Side-chain replacements in a nanobody against a Pseudoxanthomonas DUF5678 protein

The site on the DUF5678 domain-containing protein from Pseudoxanthomonas presents three kinds of chemistry at once: a strand with exposed backbone groups, a helix that mixes leucines with charged residues, and a second helix bearing arginines. A binder has to cover the nonpolar surface without leaving buried polar groups short of partners.

The target sequence is: MASLHTRNSDATAQIVDIDAELAYWKTRLNEDTFQVVGATVGDLERCLKIGYDAYLLHHRQEFDEIAPSLRDRLQRHCPDTPIGWYRAQPIMRAVWQRLKPATPAGHV

The starting nanobody sequence is: EVQLVESGGGLVQPGRSLTLSCAASGFTVSNYLMGWYRQAPGKQRELVAAIAPGGILIADSVKGRFTISRDNAKNSIYLQMNSLRPEDTALYYCAAENPGYDLDYWGQGTQVTVSS

Folding the sequences together gives this model.
């Protein structure tokens, strides 16, 4: 019997238009999560990219399982970023929540 | 030892197609985030497409024209580039992101030139 898993519903694996994703987040820059003093748009984009890469690599794990590895990656690749882990974690979590495979329609 | 070897670049006319290949050694491509990046003269390097277990990232400028794929048996990724335009002219790099987040690997690049 064919599995009831989501092969047909995710037939193409998730395809993410990265420019559309960045444009989406730019419309949300006024939200408290994304208000980081001293951060440039480029700092935010690097933080978001870590979140996207992590999801594509580890999508079968829970965010909290890989969060320590994301903290380490942020420190190694963005050592001078004004977006410290306290503020980066909610940003990356928001990326993961947006990408979850069960919600291609997005909301209710 | 990790190595990434790109091939398939060249000079082509607008509207034509090319396929770029990236052969990997020293790791299994299916476990990595594998990607194509490009850098045109005077511009910053930009993501074109990436593929990983969880899906594909694609740049809007190439969506519908370029397709990234993975062949696990050949331990390779590909970039099928259709409907090429002069603005696609760039040095194209293969890149791999380690699942452990310890290292990023880059190929030396292959030149794509789209010109009449």
């Amino acid at each position: 019997m064919a599995s009831l898993h989501t092969r047909n519903s995710d037939a193409t694996a998730q395809i993410v238009d990265i420019d559309a994703e960045l444009a989406y987040w730019k419309t949300r820059l006024n939200e408290d999560t994304f208000q980081v003093v001293g951060a440039t748009v480029g700092d935010l984009e690097r933080c978001l990219k870590i979140g996207y890469d992590a999801y594509l690599l580890h999508h079968r794990q829970e965010f909290d399982e890989i969060a320590p590895s994301l903290r380490d990656r942020l420190q190694r690749h963005c050592p001078d970023t004004p977006i410290g882990w306290y503020r980066a974690q909610p940003i990356m979590r928001a990326v993961w929540q947006r990408l979850k495979p069960a919600t291609p329609a997005g909301h209710v | 030892e990790v190595q990434l070897v790109e091939s398939g670049g060249g000079l082509v006319q607008p509207g034509r197609s090319l396929t770029l290949s990236c052969a990997a050694s020293g790791f299994t491509v299916s476990n990595y985030l594998m990607g194509w990046y490009r850098q045109a003269p005077g511009k910053q390097r930009e993501l074109v497409a990436a593929i990983a277990p969880g899906g594909i990232l694609i740049a809007d400028s190439v969506k519908g024209r370029f397709t990234i794929s993975r062949d696990n048996a050949k331990n390779s990724i590909y970039l099928q580039m259709n409907s090429l335009r002069p603005e696609d002219t760039a040095l194209y790099y293969c890149a791999a992101e380690n699942p452990g987040y310890d290292l990023d690997y880059w190929g030396q690049g292959t030149q794509v030139t789209v010109s009449s």

All structures described here, and every gain, loss or lack of change in binding, are computed estimates rather than measurements. Residues are numbered sequentially along each chain, not by an antibody scheme, and all replacements are in the binder.

In the starting design, which is the first lead, binder Ile56 and Ile58 in CDR2 pair backbone to backbone with target Gln14, Val16 and Ile18. Binder Leu33, Ala52 and Leu57 lie against the helix around target Leu56, while acidic CDR3 residues form salt bridges with target Arg73 and Arg76. Each design is built on the current lead and compared with it.

The first design, with arginine in place of both Leu33 and Tyr101, is far less likely to bind, by the model. Leu33 in CDR1 rests on target Asp53 and Leu57, whereas Tyr101 only grazes target Ser69. The variant has no reliable pose. Burying a charge at position 33 may be costly, but the two replacements cannot be separated.

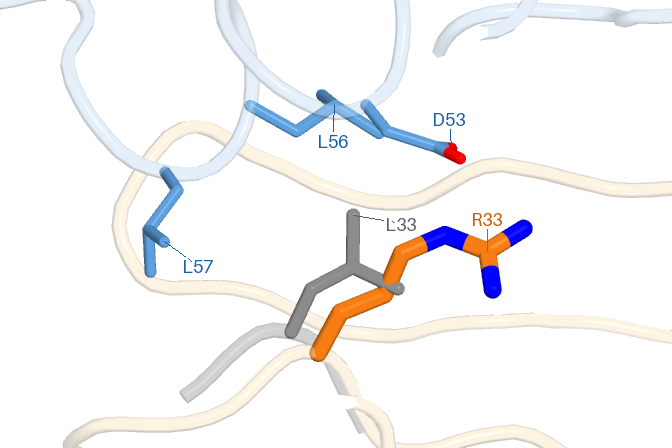
Arginine (orange) in place of binder Leu33 (gray), with target Asp53, Leu56 and Leu57 in blue. Dashes in these pictures mark polar contacts in a single prediction; only those that persist from model to model count as bonds in the text.

Phenylalanine in place of Gly55, together with tyrosine in place of Asp102, is predicted to diminish binding sharply. Gly55 lies close to target Ala13, Gln14 and Leu56, and Asp102 pairs with target Arg76. The model cannot place this variant with confidence. Crowding by the new ring at 55 and loss of the salt bridge are both plausible causes.

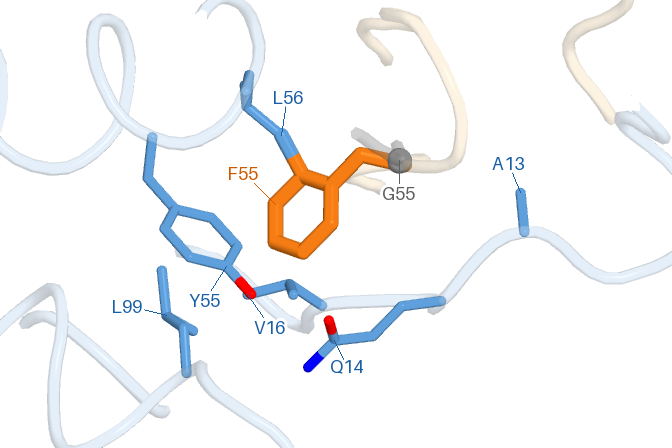
Phenylalanine in place of binder Gly55, near target Ala13, Gln14, Val16 and Leu56.

With proline in place of Ile58, the nanobody is much less likely to bind, by the model. The Ile58 backbone hydrogen-bonds to target Val16 and Ile18, and the variant yields no dependable complex. Proline lacks an amide hydrogen and restricts the backbone, so it probably breaks the strand pairing.

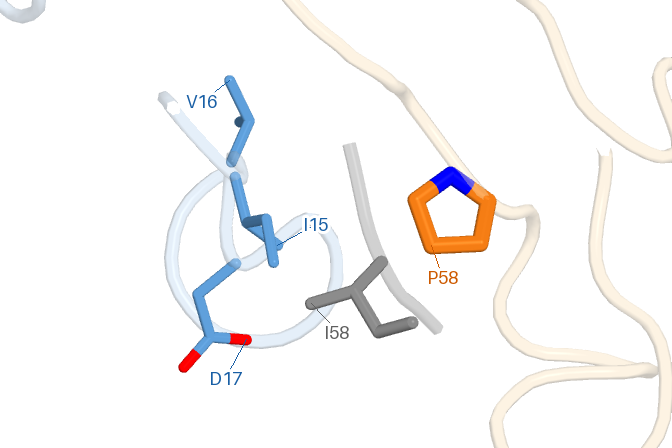
Proline in place of binder Ile58, beside target Ile15, Val16 and Asp17.

Aspartate in place of Ser30 and isoleucine in place of Leu103 are together predicted to boost binding, and this design becomes the current lead. Neither old residue has a steady target contact, nor does Asp30, while Ile103 just brushes target Arg73 and Arg76. Binder Pro99 newly meets target His58, which may reflect a shift in CDR3, but the direct contacts explain little.

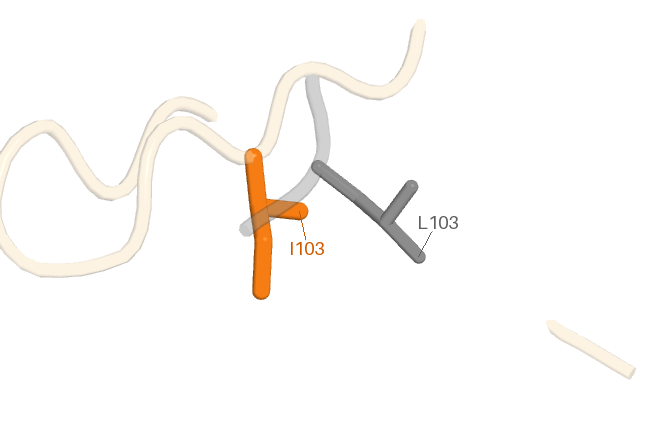
Isoleucine in place of binder Leu103, with the old binder laid onto the new pose.

Glutamate in place of Tyr101 makes the nanobody more likely to bind, by the model, and is carried forward. Both side chains only skim target Ser69, although binder Tyr37 now packs against target Lys49. Extra negative charge may suit the nearby arginine-bearing helix, but Glu101 forms no salt bridge.

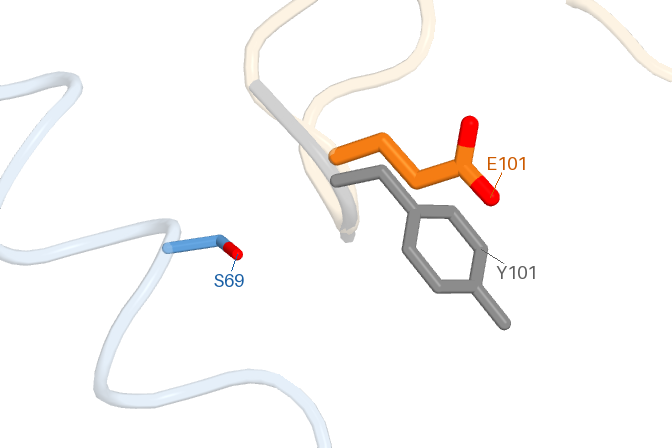
Glutamate in place of binder Tyr101, near target Ser69.

A design with tyrosine in place of both Leu57 and Glu101 is predicted to diminish binding greatly. Binder Leu57 sits among target Val16, Tyr52 and Leu56. Tyr57 trades the Tyr52 contact for target Ile18 and hydrogen-bonds to target Asp53, while binder Tyr37 loses its hold on target Lys49. The larger ring may disturb the fit, though the design also undoes the favorable replacement at 101.

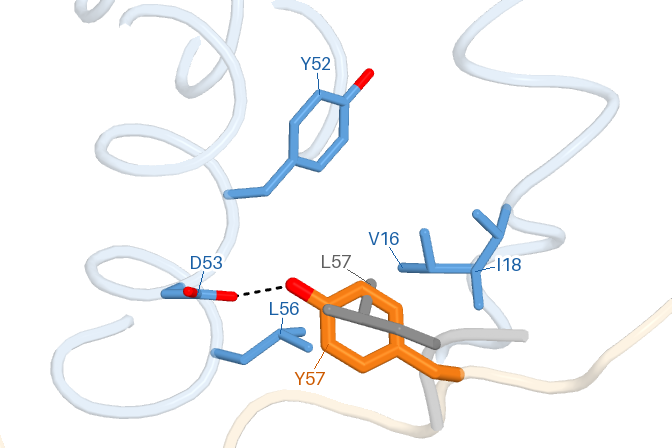
Tyrosine in place of binder Leu57, among target Val16, Ile18, Tyr52, Asp53 and Leu56.

Tryptophan in place of Leu33 leaves the nanobody far less likely to bind, by the model. In the current lead, the leucine fits against target Asp53 and Leu56; with tryptophan, no trustworthy pose emerges. The indole is probably too bulky for this space, despite being hydrophobic.

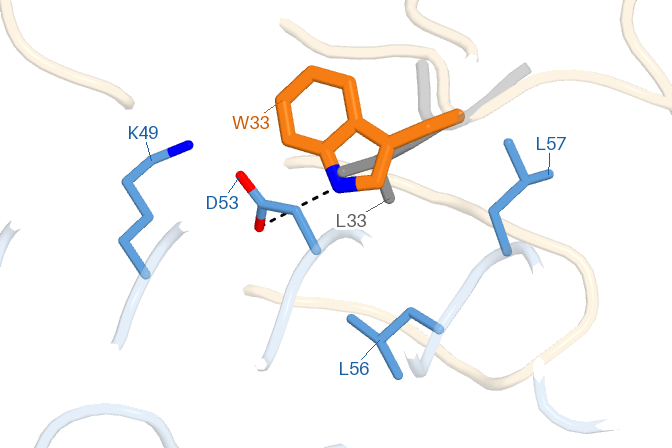
Tryptophan in place of binder Leu33, with target Lys49, Asp53, Leu56 and Leu57.

Histidine in place of Glu97, combined with tyrosine in place of Asp102, is predicted to diminish binding severely. Both acids form salt bridges with target Arg73, and Asp102 also pairs with target Arg76. His97 still hydrogen-bonds to Arg73 and Tyr102 leans on Arg76, but these contacts apparently cannot substitute for charge pairing.

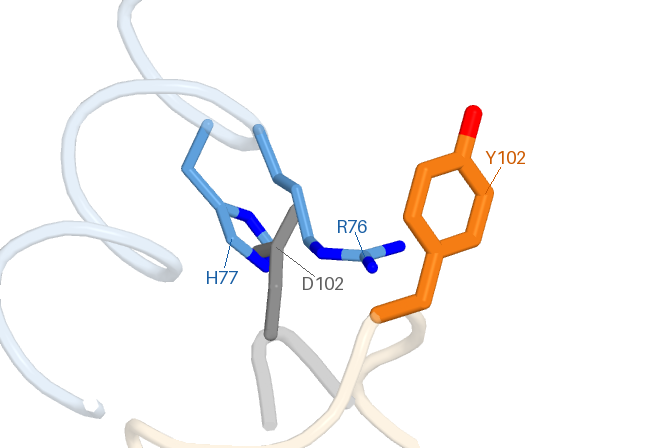
Tyrosine in place of binder Asp102, near target Arg76 and His77, with the old binder laid onto the new pose.

With tyrosine in place of Asp30 and phenylalanine in place of Glu97, the design is more likely to bind, by the model, and takes over as the current lead. Position 30 stays at the fringe of target Leu57. Glu97 pairs with target Arg73 but also sits near the like-charged target Asp53, whereas Phe97 touches both only lightly. Relief of that repulsion may outweigh the lost salt bridge, although Tyr30 could also contribute.

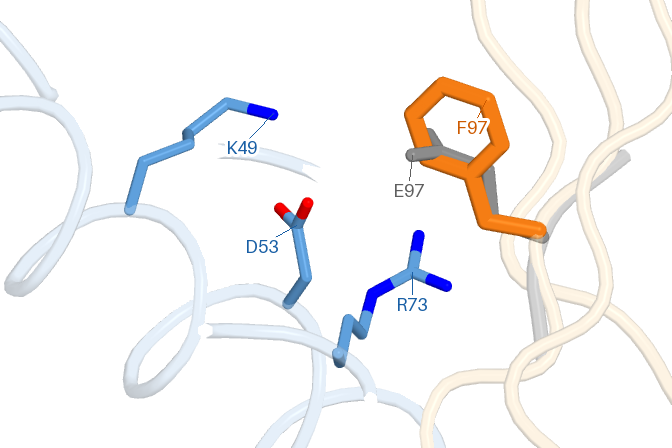
Phenylalanine in place of binder Glu97, with target Lys49, Asp53 and Arg73.

Phenylalanine in place of Asp102 is predicted to diminish binding by a wide margin. The aspartate makes salt bridges to target Arg73 and Arg76, plus a backbone hydrogen bond to Arg76. The ring merely lies against Arg76. This single replacement suggests that nonpolar contact is a poor exchange for the carboxylate here.

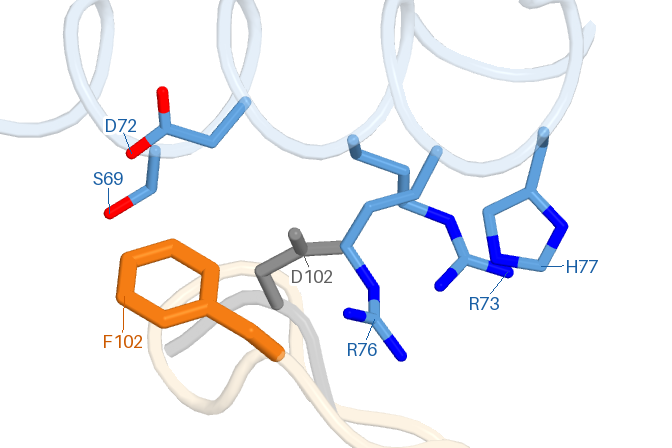
Phenylalanine in place of binder Asp102, with target Ser69, Asp72, Arg73, Arg76 and His77.

Glutamate in place of Asp102 also makes the design far less likely to bind, by the model. Glu102 touches target Arg76 but forms neither salt bridge, and binder Asn98 loses its hydrogen bond to target His58. Since the charge is unchanged, the extra methylene probably puts the carboxylate out of position.

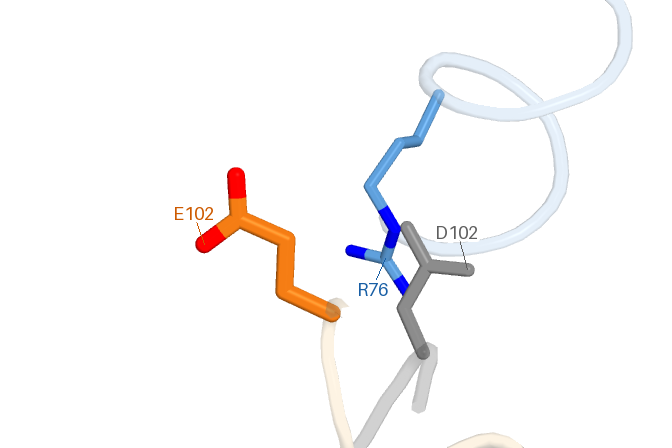
Glutamate in place of binder Asp102, near target Arg76, with the old binder laid onto the new pose.

Leucine in place of Ile58 and arginine in place of Asn98 are jointly predicted to diminish binding steeply. Leu58 keeps the backbone bonds to target Val16 and Ile18. Asn98 rests on target Leu57 and hydrogen-bonds to target His58, whereas Arg98 makes only glancing contacts and brings positive charge near target Arg73. The contacts point toward position 98, without isolating it.

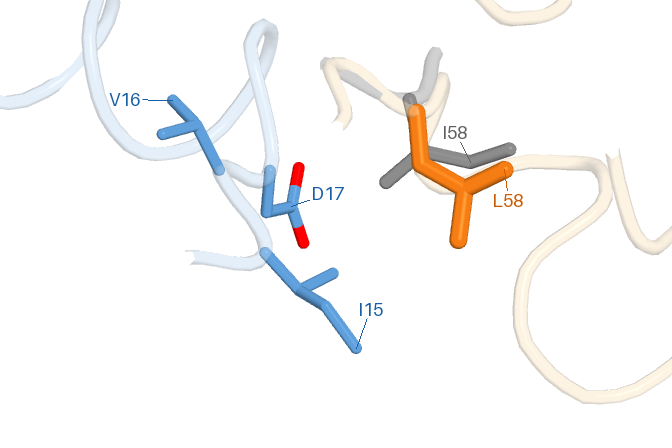
Leucine in place of binder Ile58, beside target Ile15, Val16 and Asp17.

A design carrying lysine in place of Gly54 and glutamate in place of Asp104 is much less likely to bind, by the model. Lys54 adds packing against target Tyr55 and His59, among others, but its backbone hydrogen bond moves from target Leu56 to Gln14. Glu104 keeps the links to target Arg73 and His77 and loses the salt bridge to Arg76. Either disturbance could be responsible.

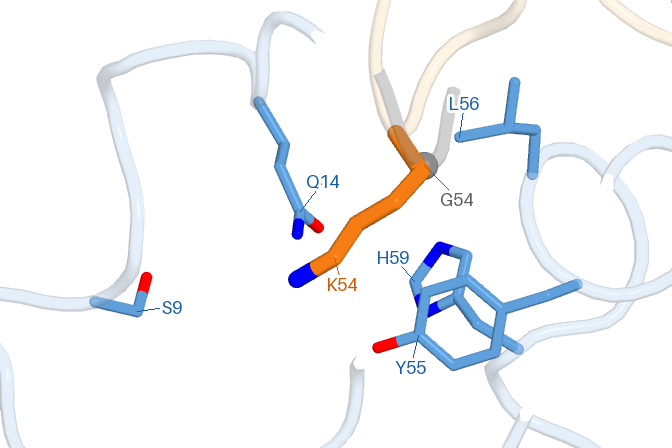
Lysine in place of binder Gly54, with target Gln14, Tyr55, Leu56 and His59.

Serine in place of Tyr30, with glutamine in place of Phe97, is predicted to diminish binding greatly. Ser30 loses a faint contact with target Leu57. Gln97 engages the target more closely than phenylalanine does, even hydrogen-bonding to Arg73, but binder Leu33, Leu47 and Ala52 each lose a nonpolar contact. The new hydrogen bond may not repay that altered packing, and neither replacement can be singled out.

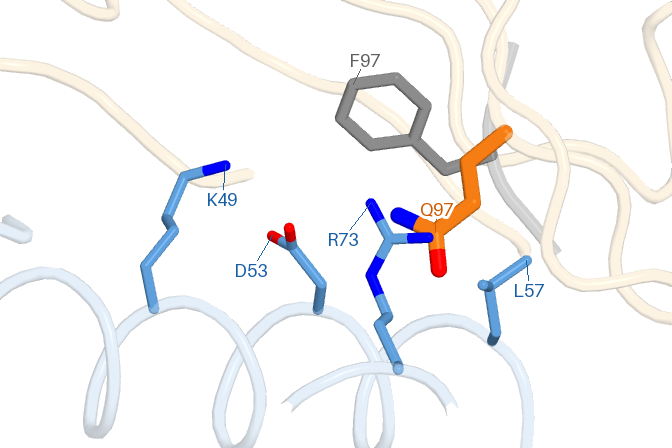
Glutamine in place of binder Phe97, with target Lys49, Asp53, Leu57 and Arg73.

With leucine in place of Gly54 and phenylalanine in place of Leu57, the nanobody is far less likely to bind, by the model. In the current lead both positions meet target Leu56, Gly54 through its backbone and binder Leu57 through packing. The variant has no reliable pose, plausibly because added bulk keeps CDR2 from seating.

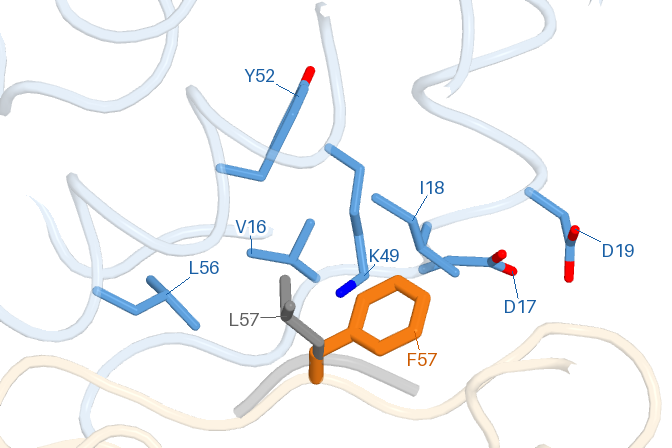
Phenylalanine in place of binder Leu57, near target Val16, Tyr52 and Leu56, with the variant laid onto the earlier pose.

Isoleucine in place of Phe97 leaves the design about as likely to bind, by the model, and the current lead keeps phenylalanine. Both residues lightly touch target Asp53, Leu57 and Arg73. An aromatic ring thus seems unnecessary here, as another nonpolar side chain serves about equally well.

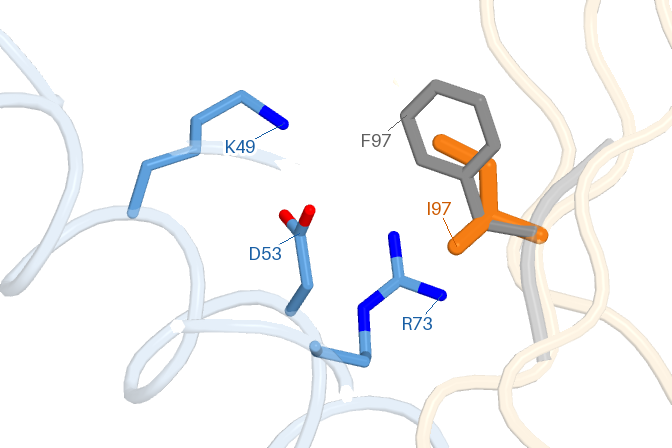
Isoleucine in place of binder Phe97, with target Lys49, Asp53 and Arg73.

Methionine in place of Gly54 is predicted to diminish binding. Like lysine, it lies against target Tyr55, Leu56 and His59 and switches the backbone hydrogen bond from Leu56 to Gln14. Binder Ile56 and Asp60 also stop packing against target Ile15 and Asp17, respectively. Glycine probably allows a close approach that a long side chain prevents.

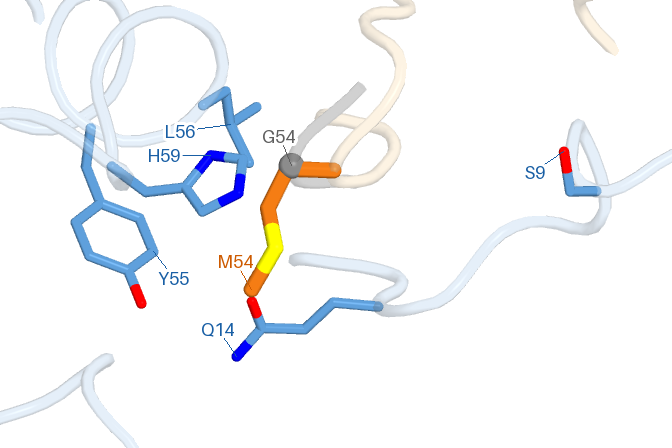
Methionine in place of binder Gly54, with target Gln14, Tyr55, Leu56 and His59.

Threonine in place of Asp102 gives a design much less likely to bind, by the model. Thr102 scarcely reaches target Arg76 and His77, the salt bridges from this position disappear, and binder Asn98 and Gly100 lose their hydrogen bonds to target His58. Similar size without the charge appears insufficient.

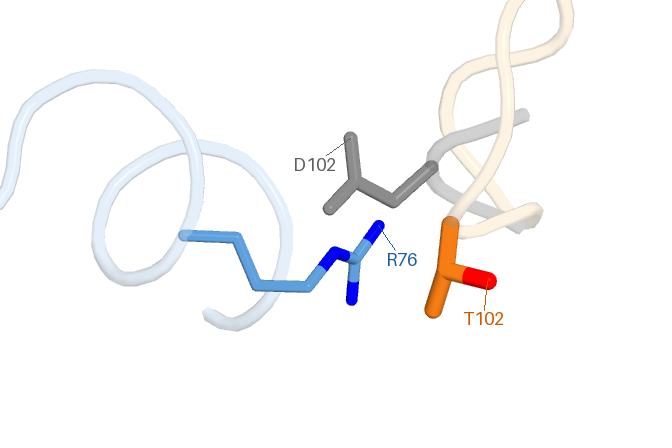
Threonine in place of binder Asp102, near target Arg76, with the old binder laid onto the new pose.

The best design overall has tyrosine in place of Ser30, phenylalanine in place of Glu97, glutamate in place of Tyr101 and isoleucine in place of Leu103. By the model, it is far more likely to bind than the starting nanobody, and its interface is predicted with confidence.

Its sequence is: EVQLVESGGGLVQPGRSLTLSCAASGFTVYNYLMGWYRQAPGKQRELVAAIAPGGILIADSVKGRFTISRDNAKNSIYLQMNSLRPEDTALYYCAAFNPGEDIDYWGQGTQVTVSS

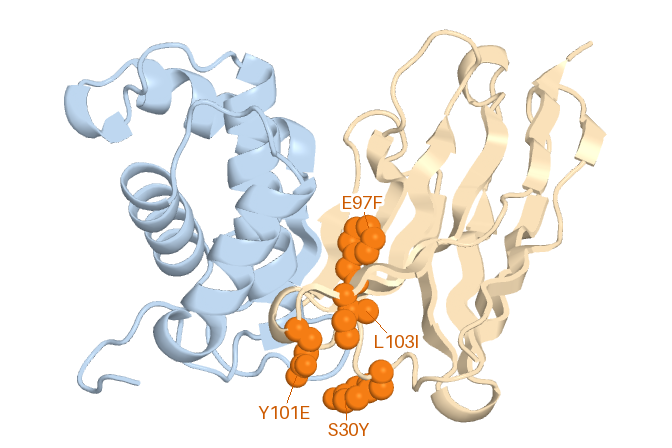
The final complex, with the target pale blue, the binder pale orange and side chains that differ from the start as orange spheres.

Against this target, the predictions favor a binder whose Ile56 and Ile58 pair with the exposed strand, with glycine at 54 bonding to the backbone of target Leu56. They favor medium-sized nonpolar side chains, here leucines, at binder positions 33 and 57. In CDR3 the clearest preference is aspartate at 102, where both charge and length seem to matter for meeting target Arg73 and Arg76. Binder Asp104 shares those arginines and Asn98 bonds to target His58, though neither is tested alone. Glutamate is preferred to tyrosine at binder 101, and either phenylalanine or isoleucine suits 97, beside target Asp53. The predictions argue against proline at binder 58, tryptophan at 33, long side chains at 54 and every tested replacement of Asp102, and, on the weaker evidence of paired replacements, against aromatic rings at 55 and 57.